Biochemist: The target is a SnoaL-like domain-containing protein from Bacteroidota.

Target sequence: MDHQKFAQTWVNVWNSHHLEDILSHYADDIEIITPMIAMATGGRESSLKGKEAVREYWRKALDKFPDLHFDLIHSTAGVDSIALFYKSIMDKHAVEVMFFNEDGKISRMYAHYD

Starting nanobody, numbered sequentially along the chain: EVQLVESGGGLVQPGGSLRLSCAASGFTFSFYAMSWVRQAPGKGLEWIGVIDMFGDAYYNPSLKSLVTISRDNSKNTLYLQMNSLRAEDTATYYCARAQVGRSLRGPEAFDIWGQGTTVTVSS

Modelled complex:
Amino acid sequence: MDHQKFAQTWVNVWNSHHLEDILSHYADDIEIITPMIAMATGGRESSLKGKEAVREYWRKALDKFPDLHFDLIHSTAGVDSIALFYKSIMDKHAVEVMFFNEDGKISRMYAHYD
Amino acid sequence: EVQLVESGGGLVQPGGSLRLSCAASGFTFSFYAMSWVRQAPGKGLEWIGVIDMFGDAYYNPSLKSLVTISRDNSKNTLYLQMNSLRAEDTATYYCARAQVGRSLRGPEAFDIWGQGTTVTVSS
């Protein structure tokens, strides 16, 4: 996998705000683990598992933040994985580590913020 | 600096209504879930409810019929509407901001608290 091409594609699809295009990169059993979920839900959720739960969360987030825009800074490859370094929302830098299943879809994602 | 400042407390007669406000500053208010918590004199903290960043509110079941939590992100303000107030609702009312990065329940889910505003329900 060309990790640099994937990273740019991922950032571009997020910047399109087209939710189904974003979700097309993710497995049905996706799990996202991000410090922002507890912040966003007041502790009701600690992570999200399953494409439908993630779809609802991201639909609400995109509706709430119509100006959401990510700027790719760097990417690195790992074992069946990629780490993206990018400028995120809330004037924060993010590192996301994404793991791919055998179909080349993201099945697990860990987000980190400064 | 991050601040939460409650206001709108005071004396109210039983059966009355009151709206409390919580003014937020020093952080991006719209990204955070926000909570109301109260403490009656000599008692522990009682969670009232939380409103998430999308504006959906969830309540302590014992208080759900008496309270409404809302937020106005353009004014960085959290609100608590209380109706049909009783003497047992006499308390100090606090607003609190959701903690980033830790999946905790109860009061530990919130890292920044206001100083509180006192509501006294008495004839």

Structural biologist: Every structure and every effect on binding here comes from a computer prediction, not a measurement.

Biochemist: The first mutant combines A33Y in CDR1 with Q99F and R102V in CDR3. How does it compare with the start?

Structural biologist: Predicted affinity is lower. The mutations add two aromatic rings and remove a positive charge, but neither design settles into a reliable position on the target, so contacts cannot explain the difference. The starting sequence stays.

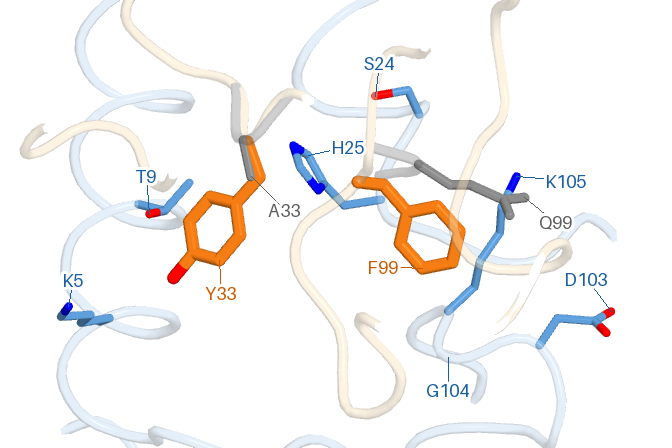
A33Y and Q99F near target Lys5, His25 and Asp103, with the old binder laid onto the new pose; old side chains are gray, new ones orange and target residues blue. The close-ups each come from a single predicted structure, whose polar contacts are dashed; the text follows the consensus of the predictions, so the two can differ.

Biochemist: What about T28A, in CDR1?

Structural biologist: It is predicted to improve binding. The nanobody now has a defined placement, with its Ala28 just grazing target Met90. A small nonpolar group may suit that methionine better than a branched, hydroxyl-bearing one, though there is no dependable view of Thr28 for comparison. T28A is carried forward.

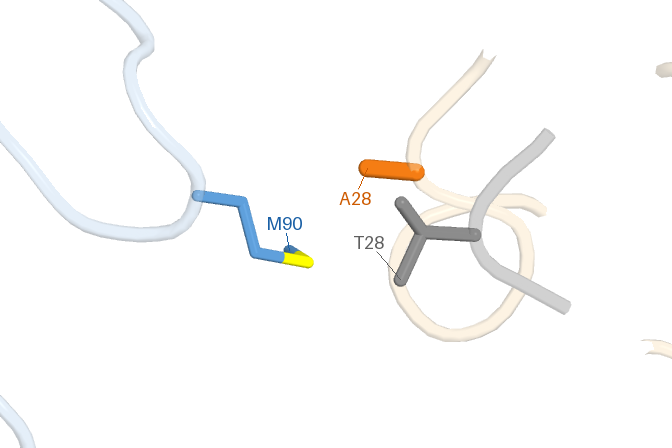
T28A beside target Met90.

Biochemist: On that background, what does M53I in CDR2 do?

Structural biologist: Predicted affinity is about the same. Binder Met53 lies against target Met39, Ala40 and Phe65, with a backbone-to-backbone hydrogen bond to Met39. Isoleucine keeps the Ala40 and Phe65 contacts, moves that bond to Ala40 and adds one from its backbone to target Lys64. Binder Phe31 and Ala33 also exchange some contacts. Gains and losses seem to cancel, and the mutant is not kept.

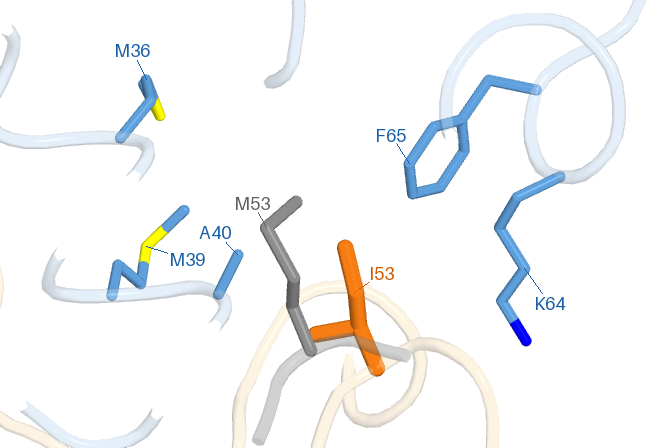
M53I among target Met39, Ala40, Lys64 and Phe65.

Biochemist: And V100D, in CDR3?

Structural biologist: The modelled interface deteriorates. Binder Val100 rests on target Pro35 and Met39, whereas the aspartate mutant cannot be placed with confidence. Those nonpolar neighbours probably offer a carboxylate nothing to replace the water it would have to shed.

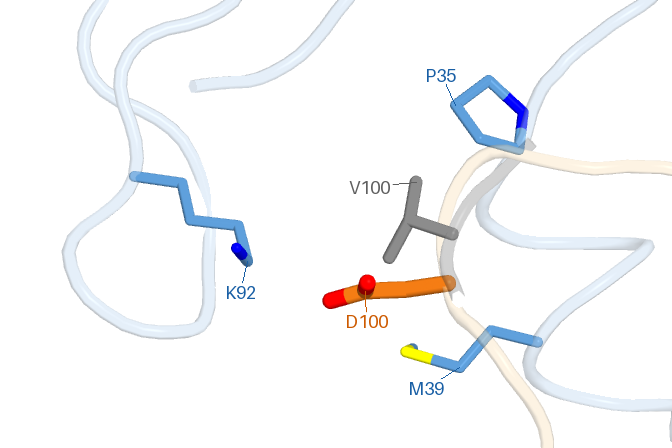
V100D with target Pro35, Met39 and Lys92.

Biochemist: Suppose each CDR takes one mutation: F31V, D52W and L104N.

Structural biologist: Predicted affinity is much lower. In the best design so far, binder Phe31 contacts target Met36, Met90 and Lys92, binder Asp52 meets target Ala40 and Thr41, and binder Leu104 covers target Gly43. With a smaller, a bulkier and a more polar side chain respectively, no convincing complex forms. The blame cannot be assigned to any one mutation.

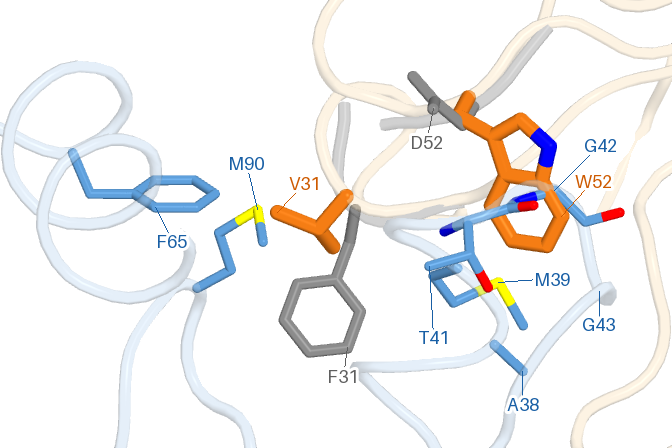
F31V and D52W near target Met39, Thr41, Phe65 and Met90, with the mutant laid onto the earlier design's pose.

Biochemist: What happens with F54A alone?

Structural biologist: It is predicted to impair binding severely. This CDR2 ring lies across target Ala40, Tyr57, Lys60, Ala61 and Lys64, all in helices. Lysines have long hydrocarbon stems, so even they can help seat a ring. Alanine's methyl group presumably cannot span the patch, and the nanobody's placement becomes uncertain.

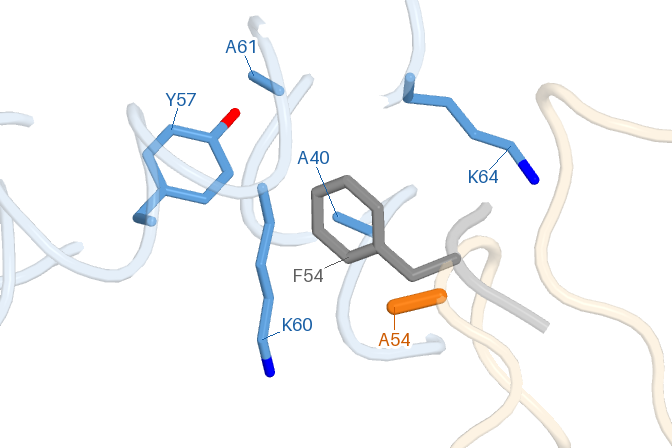
F54A with target Ala40, Tyr57, Lys60, Ala61 and Lys64.

Biochemist: How about F54L, together with Y32G and D52R?

Structural biologist: The modelled interface deteriorates sharply, leaving no trustworthy arrangement. Glycine removes the binder Tyr32 ring from target Met39, arginine reverses the charge beside target Ala40 and Thr41, and leucine replaces the flat ring on the helical patch. Each could matter, so this does not show how leucine would fare alone.

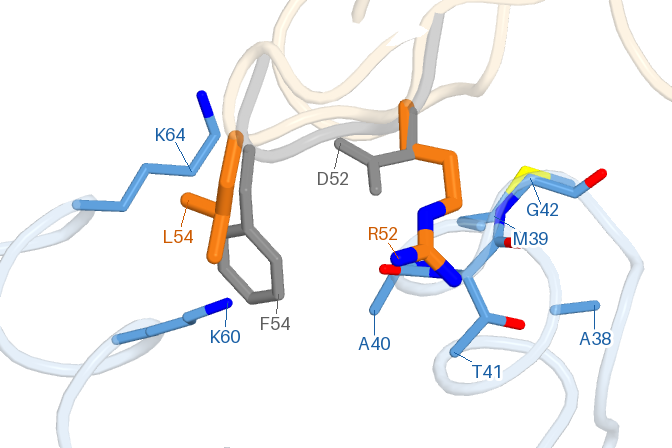
F54L and D52R near target Ala40, Thr41, Lys60 and Lys64, with the mutant laid onto the earlier design's pose.

Biochemist: What does A33V do in CDR1?

Structural biologist: Predicted affinity is lower. Binder Ala33 sits against target Met39, and with valine the binding mode is unresolved. There may be too little room for a branched side chain. That would fit the earlier mutant containing A33Y, although it carried other mutations too.

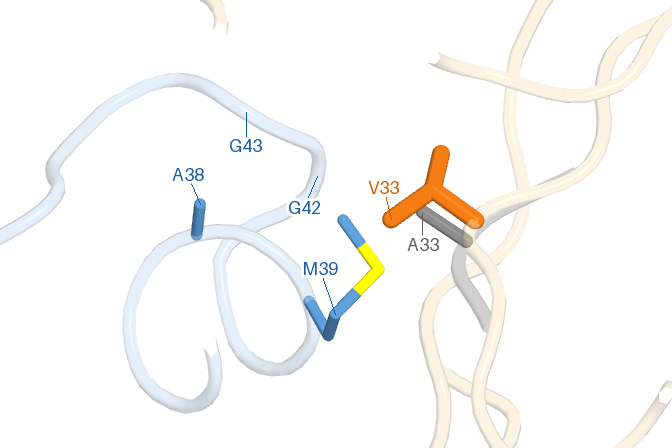
A33V beside target Ala38, Met39, Gly42 and Gly43.

Biochemist: And next door, Y32A?

Structural biologist: That is predicted to impair binding greatly. Binder Tyr32 leans on target Met39, and without the ring the nanobody has no clear position. Aromatic rings pair well with methionine's polarizable sulfur and flexible chain, and alanine probably provides too little surface to substitute.

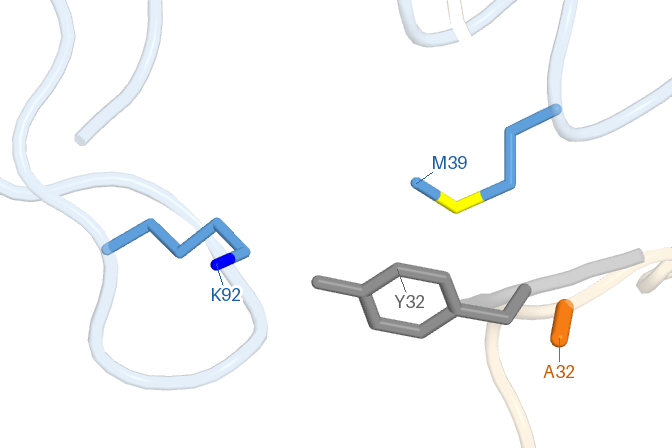
Y32A with target Met39 and Lys92.

Biochemist: Back in CDR3, what comes of V100L?

Structural biologist: Predicted affinity is much higher. Leucine keeps valine's contacts with target Pro35 and Met39 and also reaches target Lys92. Nearby, binder Phe31 trades target Lys92 for Phe65, binder Tyr32 gains target Met90, and binder Met53 loses target Phe65. The extra carbon seems to fill this hydrophobic site better and let CDR1 resettle. The best design so far now carries T28A and V100L.

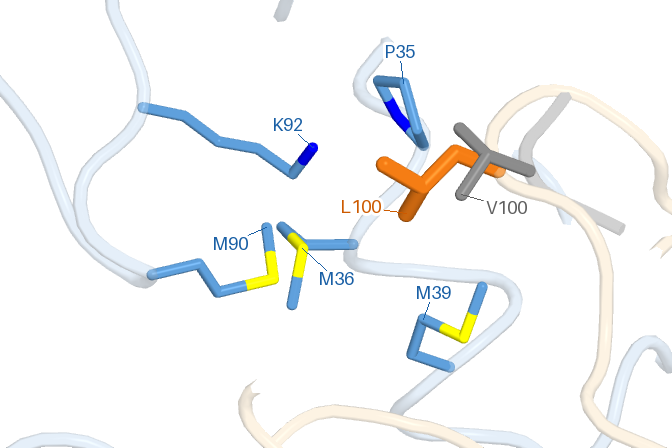
V100L among target Pro35, Met39, Met90 and Lys92.

Biochemist: From there, what about Y32H, D52S and L100I?

Structural biologist: The modelled interface deteriorates. Binder His32 only brushes target Met39 and Met90, where tyrosine made firm contact. Binder Ser52 keeps target Ala40 but loses Thr41, and binder Ile100 holds target Pro35 and Met39 while swapping Lys92 for Met90. Looser contact with the methionines is a plausible cause, but the mutations are not separated.

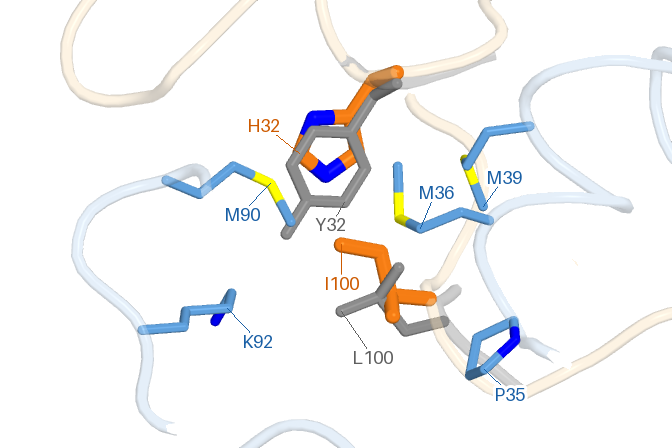
L100I and Y32H with target Pro35, Met39, Met90 and Lys92.

Biochemist: How does F31L fare?

Structural biologist: Predicted affinity is far lower. Binder Phe31 nestles among target Met36, Phe65, Ile89 and Met90, while leucine reaches only Phe65 and Met90. Binder Tyr32 also loses target Met90, and new contacts from binder Met53 and Leu100 do not compensate. Being hydrophobic is apparently not enough here; the site seems to need phenylalanine's size and shape.

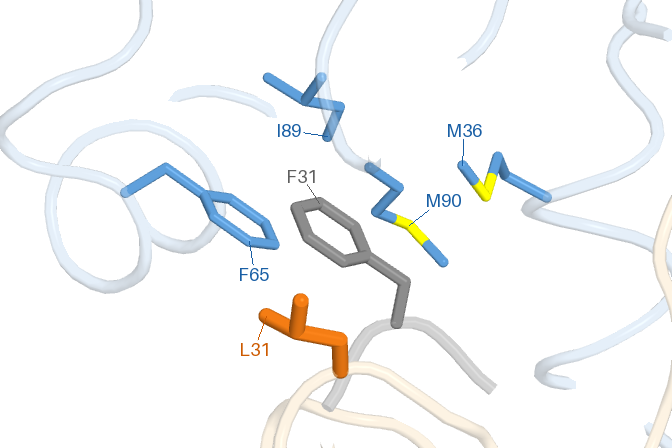
F31L among target Met36, Phe65, Ile89 and Met90.

Biochemist: What is the result for F54S?

Structural biologist: It is predicted to impair binding heavily. A small polar group replaces the ring spanning target Ala40, Tyr57, Lys60, Ala61 and Lys64, and no dependable complex emerges. As with alanine, lost nonpolar coverage is the likely reason.

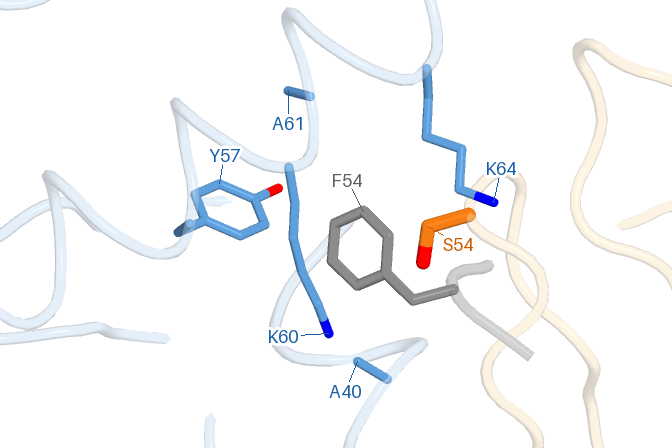
F54S with target Ala40, Tyr57, Lys60, Ala61 and Lys64.

Biochemist: And the combination of F31W, Y32L and Y58G?

Structural biologist: The modelled interface deteriorates badly, and the new contacts cannot be read reliably. Tryptophan may crowd the hydrophobic site that holds binder Phe31. Leucine removes the ring against target Met39 and Met90, and glycine removes the CDR2 tyrosine lying on target Arg44. Their individual costs are unknown.

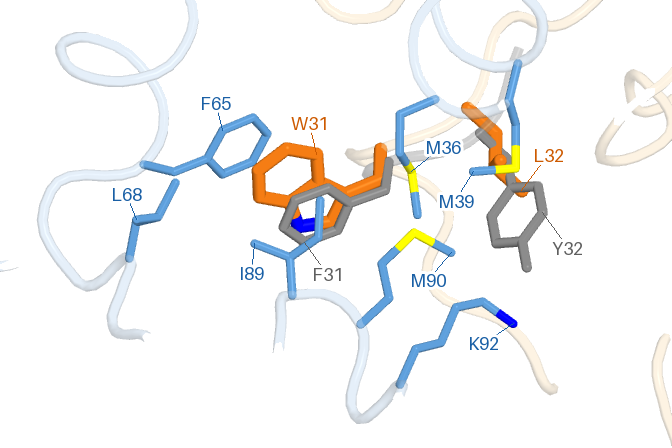
F31W and Y32L near target Met36, Met39, Phe65, Ile89 and Met90.

Biochemist: What if F31M comes with S30Y and Q99F?

Structural biologist: Predicted affinity is much lower. Binder Ser30 and Gln99 only skim target Phe65 and Met39 respectively, and both become bulky aromatics, while the well-seated Phe31 ring becomes a flexible chain. The mutant finds no settled position. Losing that ring is a reasonable suspect given F31L, but the other mutations may contribute.

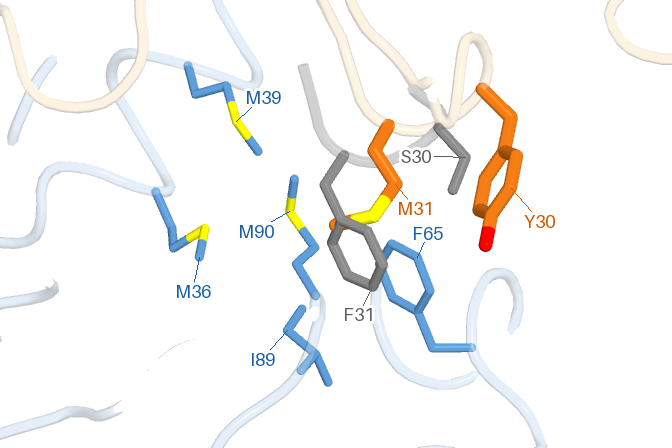
F31M and S30Y near target Met36, Phe65, Ile89 and Met90.

Biochemist: How about S30W, D52F and Q99M?

Structural biologist: Together they are predicted to impair binding severely. Three polar binder residues turn hydrophobic, including Asp52 against target Ala40 and Thr41, and the docking becomes uncertain. Crowding is possible. Every mutant altering Asp52 has fared worse, even with a small serine, but always in the company of other mutations.

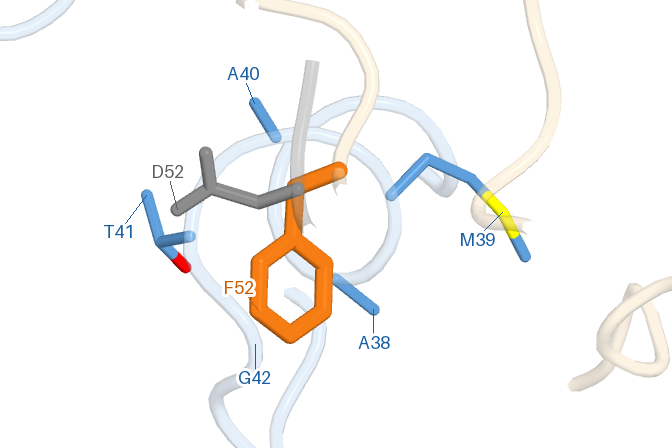
D52F beside target Met39, Ala40, Thr41 and Gly42.

Biochemist: What happens when M53I is joined by A98L and S103L in CDR3?

Structural biologist: The modelled interface improves. Binder Ile53 keeps the backbone bond to target Met39 and the contacts with Met39 and Ala40, and adds Phe65. Binder Leu98 meets target Met39, as alanine did. Binder Leu103 lies against target Glu45 and Ser46, where serine had no consistent partner. Elsewhere, binder Leu100 reaches target Tyr113, and binder Leu104 forms a backbone-to-backbone hydrogen bond with target Gly43.

CDR3 appears to sit more snugly, and M53I alone made little difference earlier, but no single mutation can claim the gain. All three are carried forward.

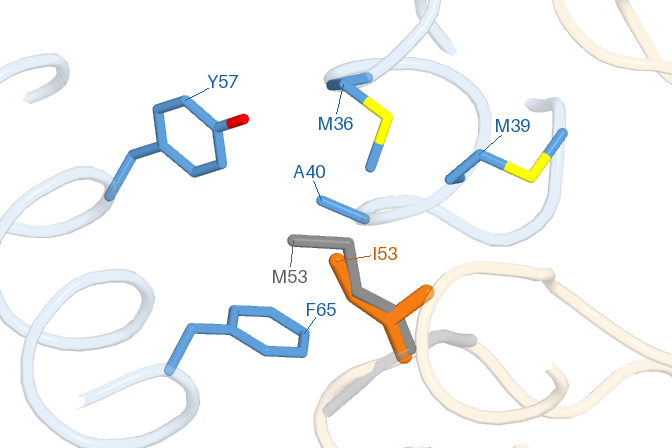
M53I among target Met36, Met39, Ala40, Tyr57 and Phe65.

Biochemist: What does L103T do to that design?

Structural biologist: Predicted affinity is essentially unchanged. Threonine makes only glancing contact with target Gly43, Glu45 and Ser46, which suggests that leucine's closer fit against this loop contributes little. The best design so far keeps Leu103.

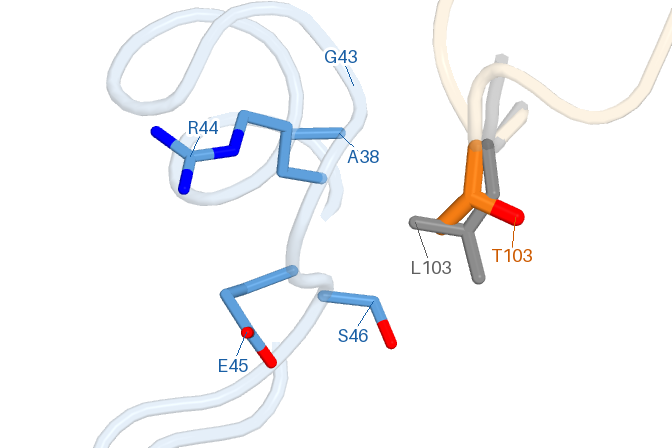
L103T beside target Gly43, Glu45 and Ser46.

Biochemist: And L103I?

Structural biologist: The modelled interface holds about level. Isoleucine rests against target Glu45 and Ser46 just as leucine does, so the position of the side chain's branch seems unimportant here. Leucine stays.

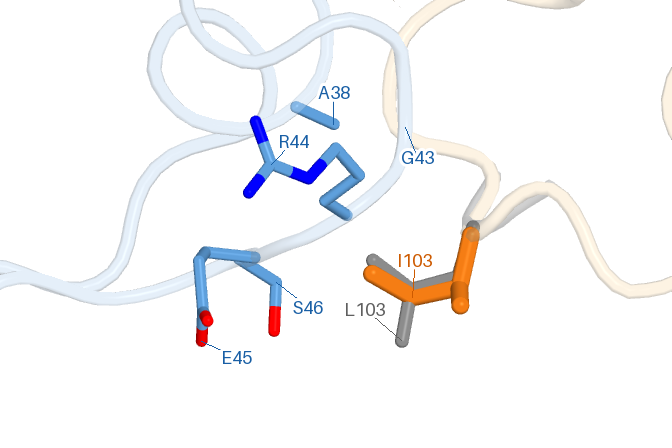
L103I beside target Gly43, Glu45 and Ser46.

Biochemist: Which design comes out best overall?

Structural biologist: The one carrying T28A, M53I, A98L, V100L and S103L. Its predicted affinity is much higher than the starting nanobody's, and its interface is modelled with confidence.

Its sequence is: EVQLVESGGGLVQPGGSLRLSCAASGFAFSFYAMSWVRQAPGKGLEWIGVIDIFGDAYYNPSLKSLVTISRDNSKNTLYLQMNSLRAEDTATYYCARLQLGRLLRGPEAFDIWGQGTTVTVSS

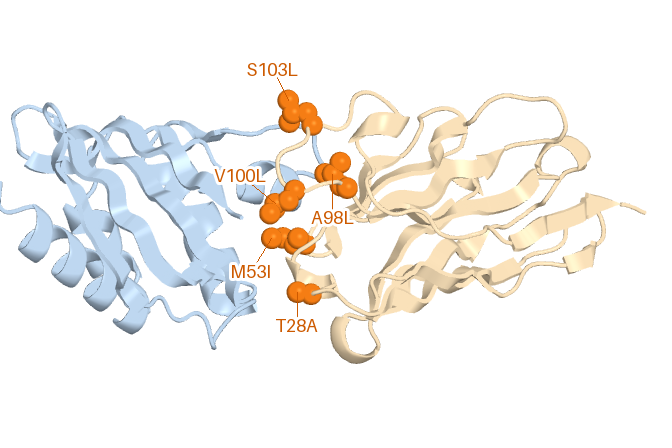
The whole final complex, with the target pale blue, the binder pale orange and side chains that differ from the start as orange spheres.

Biochemist: So what does this target want from a binder?

Structural biologist: The predictions favor closely fitted hydrophobic contact around target Met39, which binder Tyr32, Ala33, Ile53, Leu98 and Leu100 all touch. Three binder rings carry much of the interface: Phe31 against target Phe65, Ile89 and Met90; Tyr32 against target Met39 and Met90; and Phe54 across target Ala40, Tyr57, Lys60 and Ala61. Leucine is favored at binder position 100, and alanine at 28 and 33. Backbone hydrogen bonds from binder Ile53 and Leu104 to target Met39 and Gly43 complete the fit, while binder position 103 accepts leucine, isoleucine or threonine about equally.

On the binder, the predictions argue against shrinking any of the three rings, putting a negative charge at 100 or enlarging Ala33. Keeping Asp52, Tyr58 and Leu104 and avoiding large hydrophobic groups at 30 and 99 also look prudent, though that evidence comes only from combined mutations. Hydrophobic surface appears to help where its size and shape match the site.